Q: What chemical problem does this site pose for a nanobody? The target is a PqqD family protein from a Clostridiaceae bacterium, and both chains are numbered sequentially.
Target sequence: MRVNQNFVLRKIRDAYIIVPLGEAIKKANGIMVLNETGAYIFEVLQEEKGFEELVSCIMREYEVPLEIAKSDASDFLEELKTFGILMEEE
Starting nanobody: EVQLQASGGGLVQAGGSLRLSCAASRSLTGYSILGWYRQAPGKQRELVASISKRDIMYYPDSVKGRFAISRDNAENTVYLQMNSLKPEDTAVYYCNTKDFRGNDFWGQGTQVTVSS

A: The site puts two kinds of surface side by side. One is a target strand, G30 to L34, with greasy side chains and a backbone open to hydrogen bonding. The other is a helix rich in acid, with D72, D75, E78 and E79 around F76. A binder has to satisfy both without placing charge against grease or grease against unpaired charge. The starting nanobody meets the site mostly through CDR2, where its M57 and Y59 pair backbone to backbone with the target's V33 and I31. Structures and binding outcomes here are all computed; none has been measured.

Q: Start with M57 in CDR2. What does M57K do?

A: M57K is predicted to be strongly deleterious, so the starting design remains the current lead. The binder's M57 packs on the target's V33 and shares a backbone hydrogen bond with it. With K57, the prediction no longer settles on a reliable placement. A likely reason is that a charged side chain suits the greasy V33 poorly.

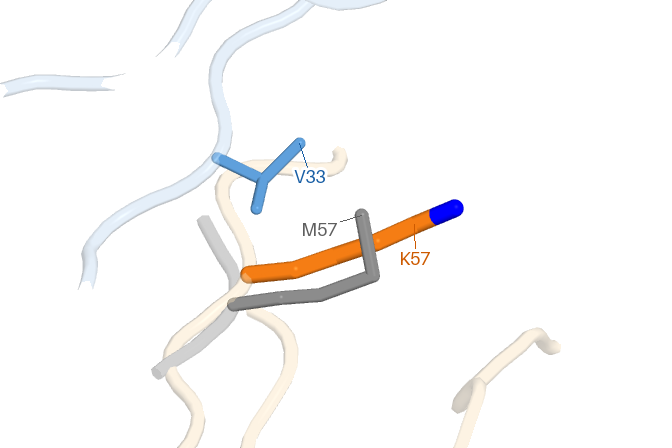
M57K, with the old side chain in gray, the new one in orange and the target's V33 in blue. Throughout, dashed lines are the polar contacts of just the one model drawn; the text goes by what most predictions agree on, which may be fewer bonds.

Q: What about S52Q+I56V, two changes in CDR2?

A: The pair is computed to be highly unfavorable, and the current lead is unchanged. In that lead, S52 hydrogen-bonds to the target's E79, while I56 packs on M32, L34, F76 and E79. Neither replacement has a dependable modelled position. V56 is smaller and may fill the greasy patch less well, but the two changes are not separated, so the blame can't be assigned.

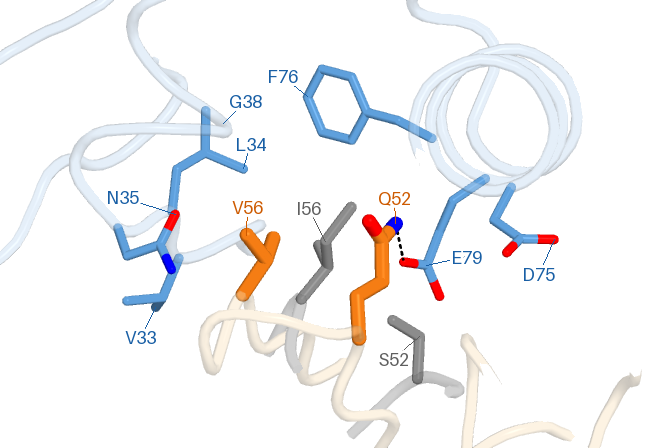
S52Q+I56V, drawn with target residues including L34, F76 and E79.

Q: And Y59K, at the end of CDR2?

A: Y59K is predicted to be strongly deleterious; the lead stays as it was. Y59 packs on the target's I31 and V33 and pairs with I31 through the backbone. The lysine variant gives no trustworthy pose, perhaps because it brings charge to a greasy stretch of strand.

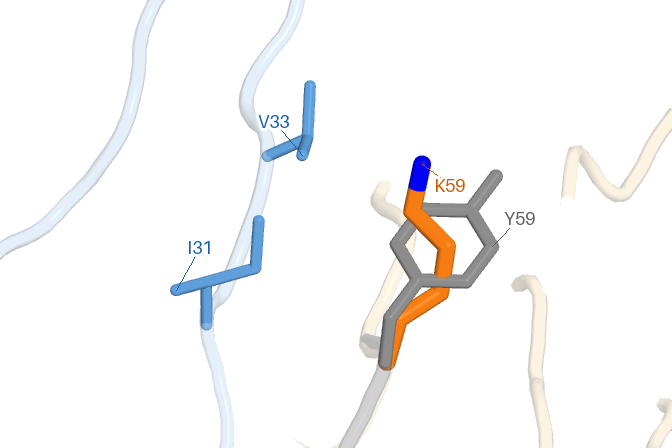
Y59K laid onto the earlier design's pose, with the target's I31 and V33.

Q: At the same position, what does Y59F do?

A: It is predicted to be neutral, and Y59 is kept in the current lead. F59 retains both the backbone bond to I31 and the packing on I31 and V33, though I56 loses its contact with the target's M32. The ring seems to matter more here than the hydroxyl, which had no listed bond of its own.

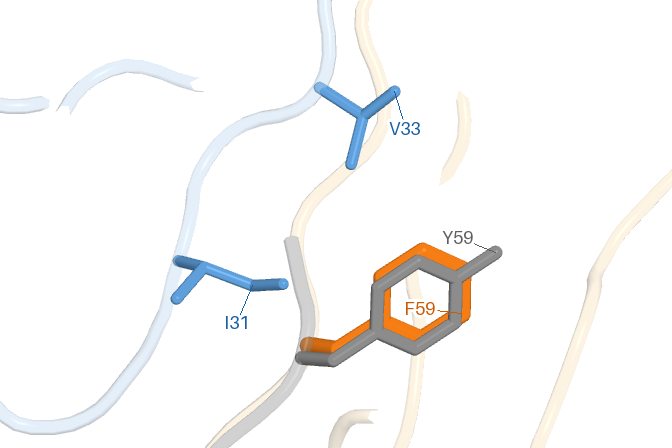
Y59F beside the target's I31 and V33.

Q: Now two CDR2 changes together, I56W+Y58W?

A: This design is computed to be clearly favorable and becomes the current lead. W56 now packs on the target's L34, G38, I41, D72, D75 and F76 and hydrogen-bonds to N35. Y58 had a side-chain bond to the backbone of G30; W58 gives that up but packs on N29, G30, I31, M32 and F83. Nearby, K53 gains a bond to S71, while R54 loses its bond to S71 and its salt bridge with D75. Broader aromatic packing plausibly outweighs those losses, but the gain belongs to the pair.

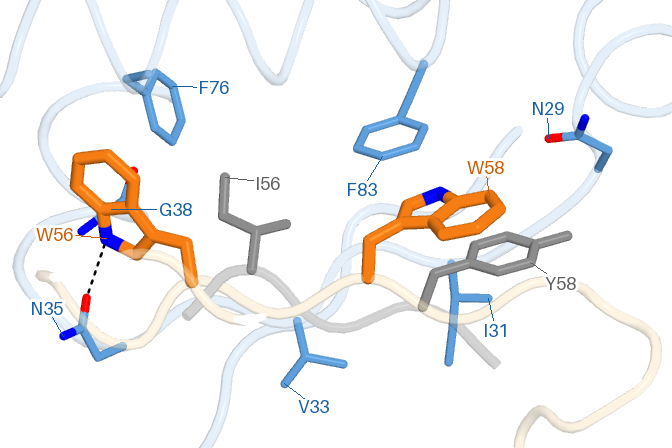
I56W+Y58W, with target residues including N35, F76, I31 and F83.

Q: With W58 in the lead, what does W58N do?

A: W58N is predicted to be severely deleterious, so W58 stays. The tryptophan's packing across N29 to M32 and F83 has no confident replacement in the model. Asparagine is small and polar, which probably suits this largely greasy surface badly.

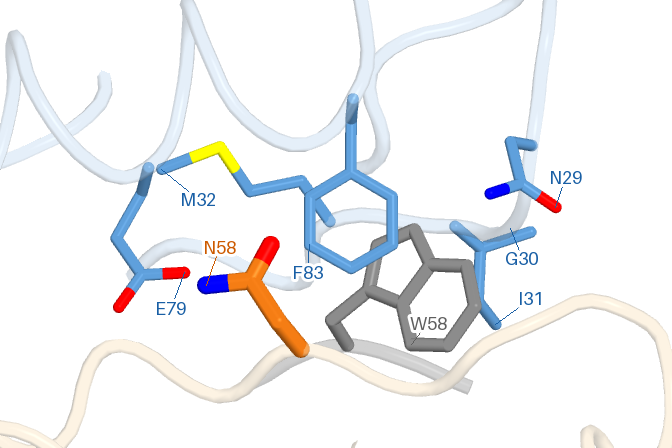
W58N, with target residues including I31, M32 and F83.

Q: And W58D?

A: That design is also computed to be very unfavorable, and the lead is untouched. Again the prediction fails to commit to a binding position. Aspartate is small like asparagine and adds a charge, so it likely offers the target's I31, M32 and F83 even less.

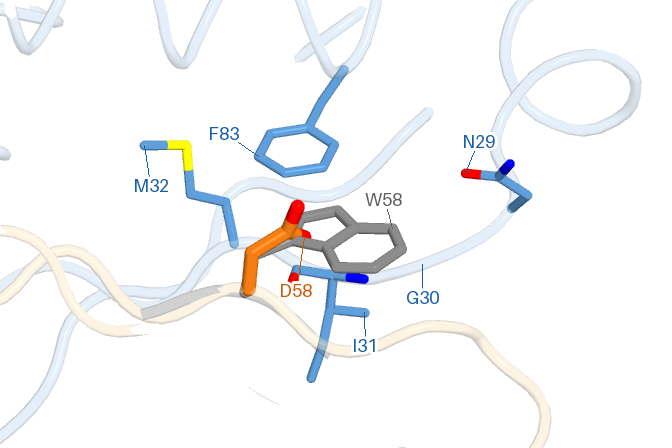
W58D laid onto the earlier design's pose, with target residues including I31, M32 and F83.

Q: What about I33L in CDR1 together with R54T in CDR2?

A: Together they are predicted to be deleterious, and neither is carried forward. I33 only grazes the target's E79, and L33 makes no lasting contact. R54 packs on D72 and forms a salt bridge with it; T54 loses both and touches D75 and F76 instead, keeping its backbone bond to N35. W56 also loses its bond to N35. Losing a positive charge beside acid is a plausible cause, though the pair leaves each share open.

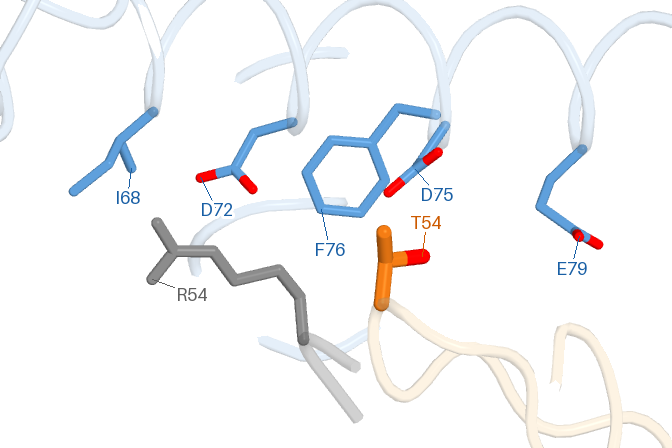
The R54T change from I33L+R54T, with target residues including D72, D75 and F76.

Q: Then R54I+Y59F?

A: This pair is computed to be unfavorable too, leaving the lead as it stands. F59 keeps the contacts of Y59 with the target's I31 and V33. I54 keeps the backbone bond to N35 but swaps the D72 salt bridge for packing on D75 and F76. Suspicion falls on I54, a greasy side chain among acids, since Y59F alone was neutral in the starting design; the pair itself does not prove it.

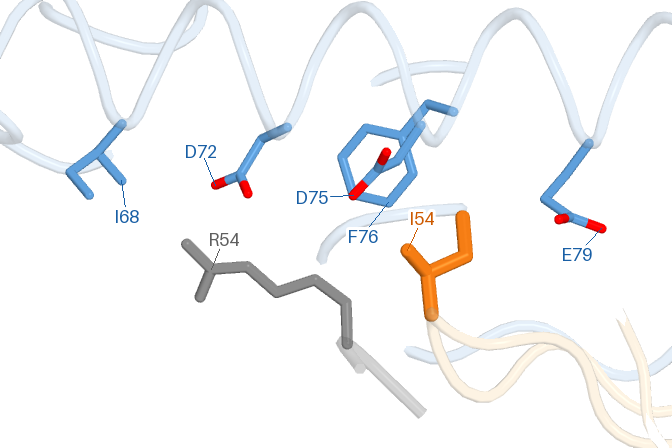
The R54I change from R54I+Y59F, with target residues including D72, D75 and F76.

Q: In CDR1, what does S32K do?

A: S32K is predicted to be clearly beneficial, and it joins the current lead. S32 has only a marginal contact with the target's D75, whereas K32 forms a salt bridge with E78. That comes with the loss of K53's bond to S71 and W56's packing on D72. Pairing a positive charge with the acidic helix is the likely benefit.

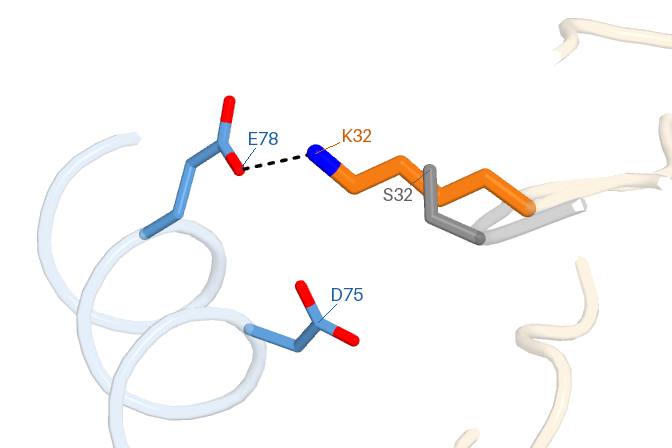
S32K, with the target's D75 and E78.

Q: Back at position 57, what does M57G do?

A: It is computed to be unfavorable, so M57 remains in the lead. G57 keeps the backbone bond to the target's V33 but has no side chain to pack on it. The lost packing probably accounts for the drop, which suggests that the backbone bond is not enough by itself.

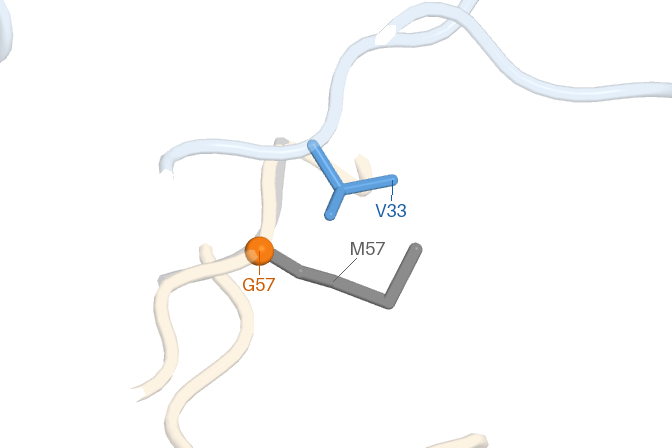
M57G beside the target's V33.

Q: What happens with D55N+Y59K?

A: The pair is predicted to be strongly deleterious, and the lead does not change. This time a pose survives: N55 skims the target's V33 and N35 just as D55 did, and K59 keeps its backbone bond to I31 and its packing on V33. Packing on I31 is lost, both by residue 59 and by K64. These modest losses don't fully explain so large a drop. Charge at 59 is a reasonable suspect, given the earlier Y59K result, but the effect of D55N is unresolved.

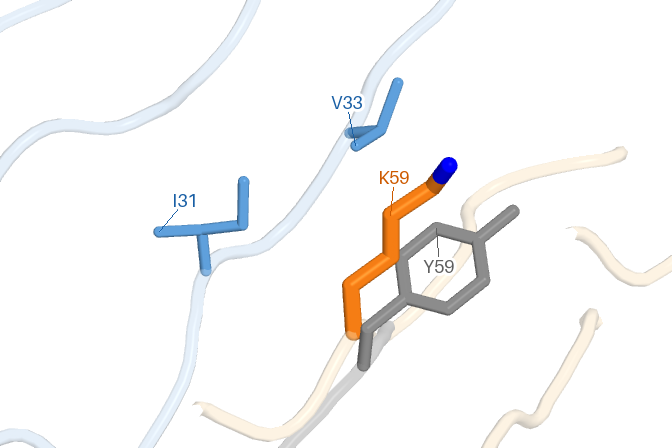
The Y59K change from D55N+Y59K, with the target's I31 and V33.

Q: And W58E?

A: W58E is computed to be highly unfavorable; W58 is retained. The model finds no convincing placement for the variant. Glutamate is longer than aspartate but still charged, so it is likely a poor substitute for an aromatic ring against I31, M32 and F83 of the target.

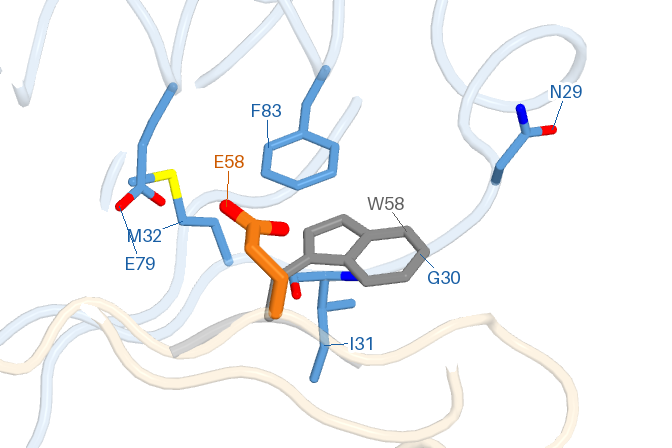
W58E laid onto the earlier design's pose, with target residues including I31, M32 and F83.

Q: How does Y59L compare?

A: Y59L is predicted to be neutral, and the lead keeps Y59. L59 preserves the backbone bond to the target's I31 but loses the listed packing on I31 and V33. The contacts alone would suggest some cost, so they don't explain the result; an uncharged, greasy side chain may simply be tolerable here.

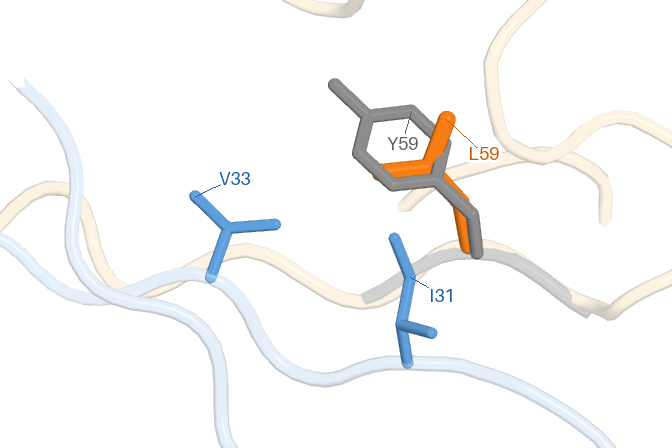
Y59L beside the target's I31 and V33.

Q: Does W58D fare differently now that the lead carries K32?

A: No, it is again predicted to be severely deleterious, and W58 stays. The modelled interface is lost once more. Adding K32 elsewhere evidently does not make a small, charged residue acceptable in place of W58's broad packing.

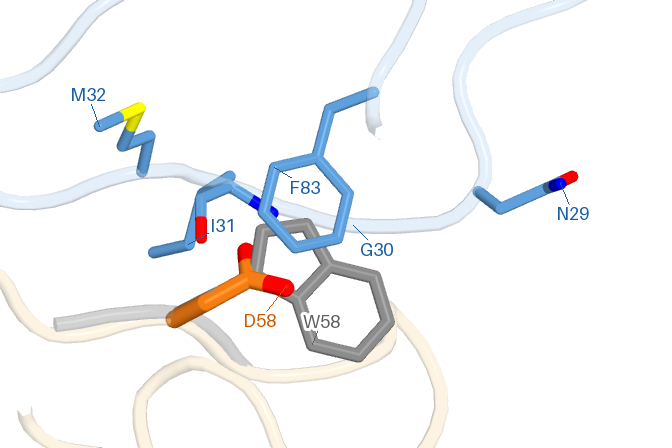
W58D laid onto the pose of the lead with K32, with target residues including I31, M32 and F83.

Q: What about R54N?

A: R54N is computed to be neutral, so R54 is kept. N54 retains the backbone bond to the target's N35 and replaces the salt bridge to D72 with a hydrogen bond. K53 meanwhile gains its own salt bridge with D72, which may compensate for the lost arginine charge.

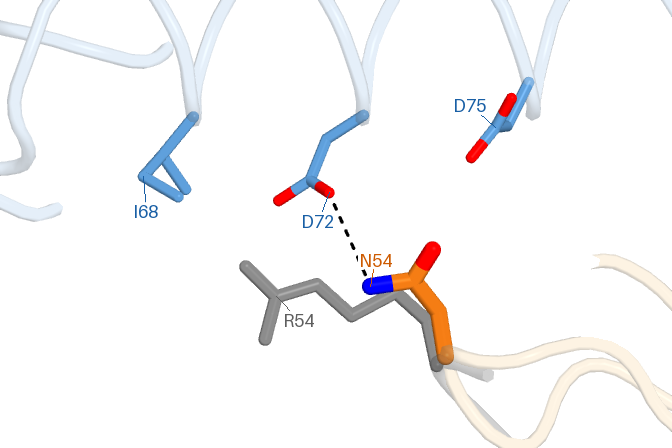
R54N, with the target's I68, D72 and D75.

Q: And in CDR3, F100Y?

A: F100Y is predicted to be clearly beneficial and becomes the current lead. F100 has no lasting contact with the target, while Y100 packs on D75 and hydrogen-bonds to it. The added hydroxyl, able to bond where phenylalanine cannot, is the probable reason.

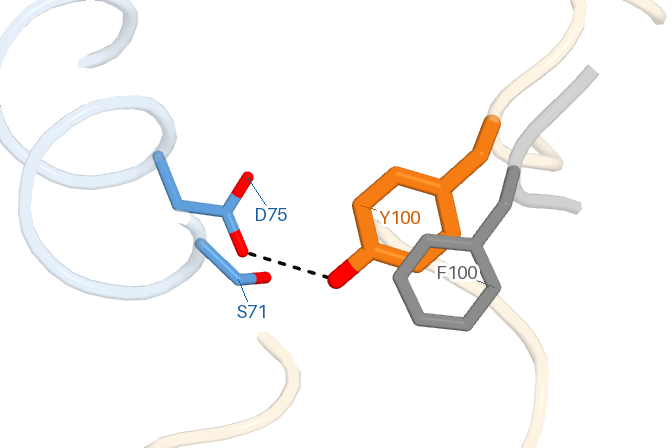
F100Y, with the target's S71 and D75.

Q: Which design is best overall, and what is its sequence?

A: The best is the one carrying S32K+I56W+Y58W+F100Y, computed to be far more favorable than the starting nanobody, with a confident predicted interface.
Best design: EVQLQASGGGLVQAGGSLRLSCAASRSLTGYKILGWYRQAPGKQRELVASISKRDWMWYPDSVKGRFAISRDNAENTVYLQMNSLKPEDTAVYYCNTKDYRGNDFWGQGTQVTVSS

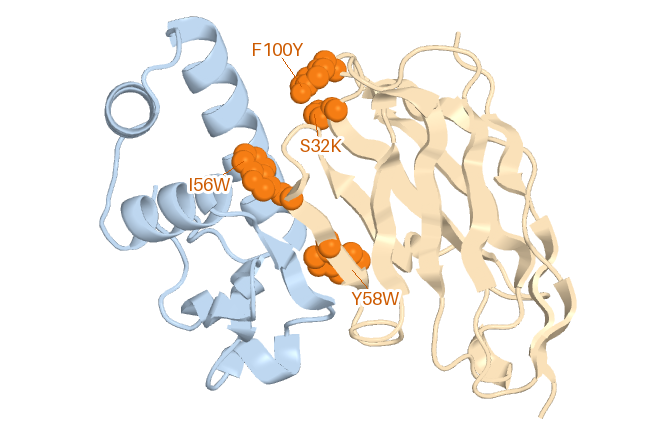
The whole complex, target in pale blue and binder in pale orange, with the side chains that differ from the start as orange spheres.

Q: What, then, does this target want from a binder?

A: The predictions favor broad aromatic packing at 56 and 58, where W56 covers the target's L34, G38, I41 and F76 and W58 covers N29 to M32 and F83. The two tryptophans arrived together, so their separate gains are unknown, but replacing W58 with N, D or E is strongly unfavorable each time.

Along the strand, they favor a side chain at 57 that packs on V33: glycine costs something, lysine far more. Position 59 accepts Y, F or L, but lysine is best avoided.

Facing the acidic helix, they favor K32 for E78 and Y100 for D75. At 54, R or N can engage D72; T and I look less suitable, though each was tried only with a partner. The general guide is to give the strand greasy bulk and the helix positive charge or hydrogen bonds, and not to exchange the two.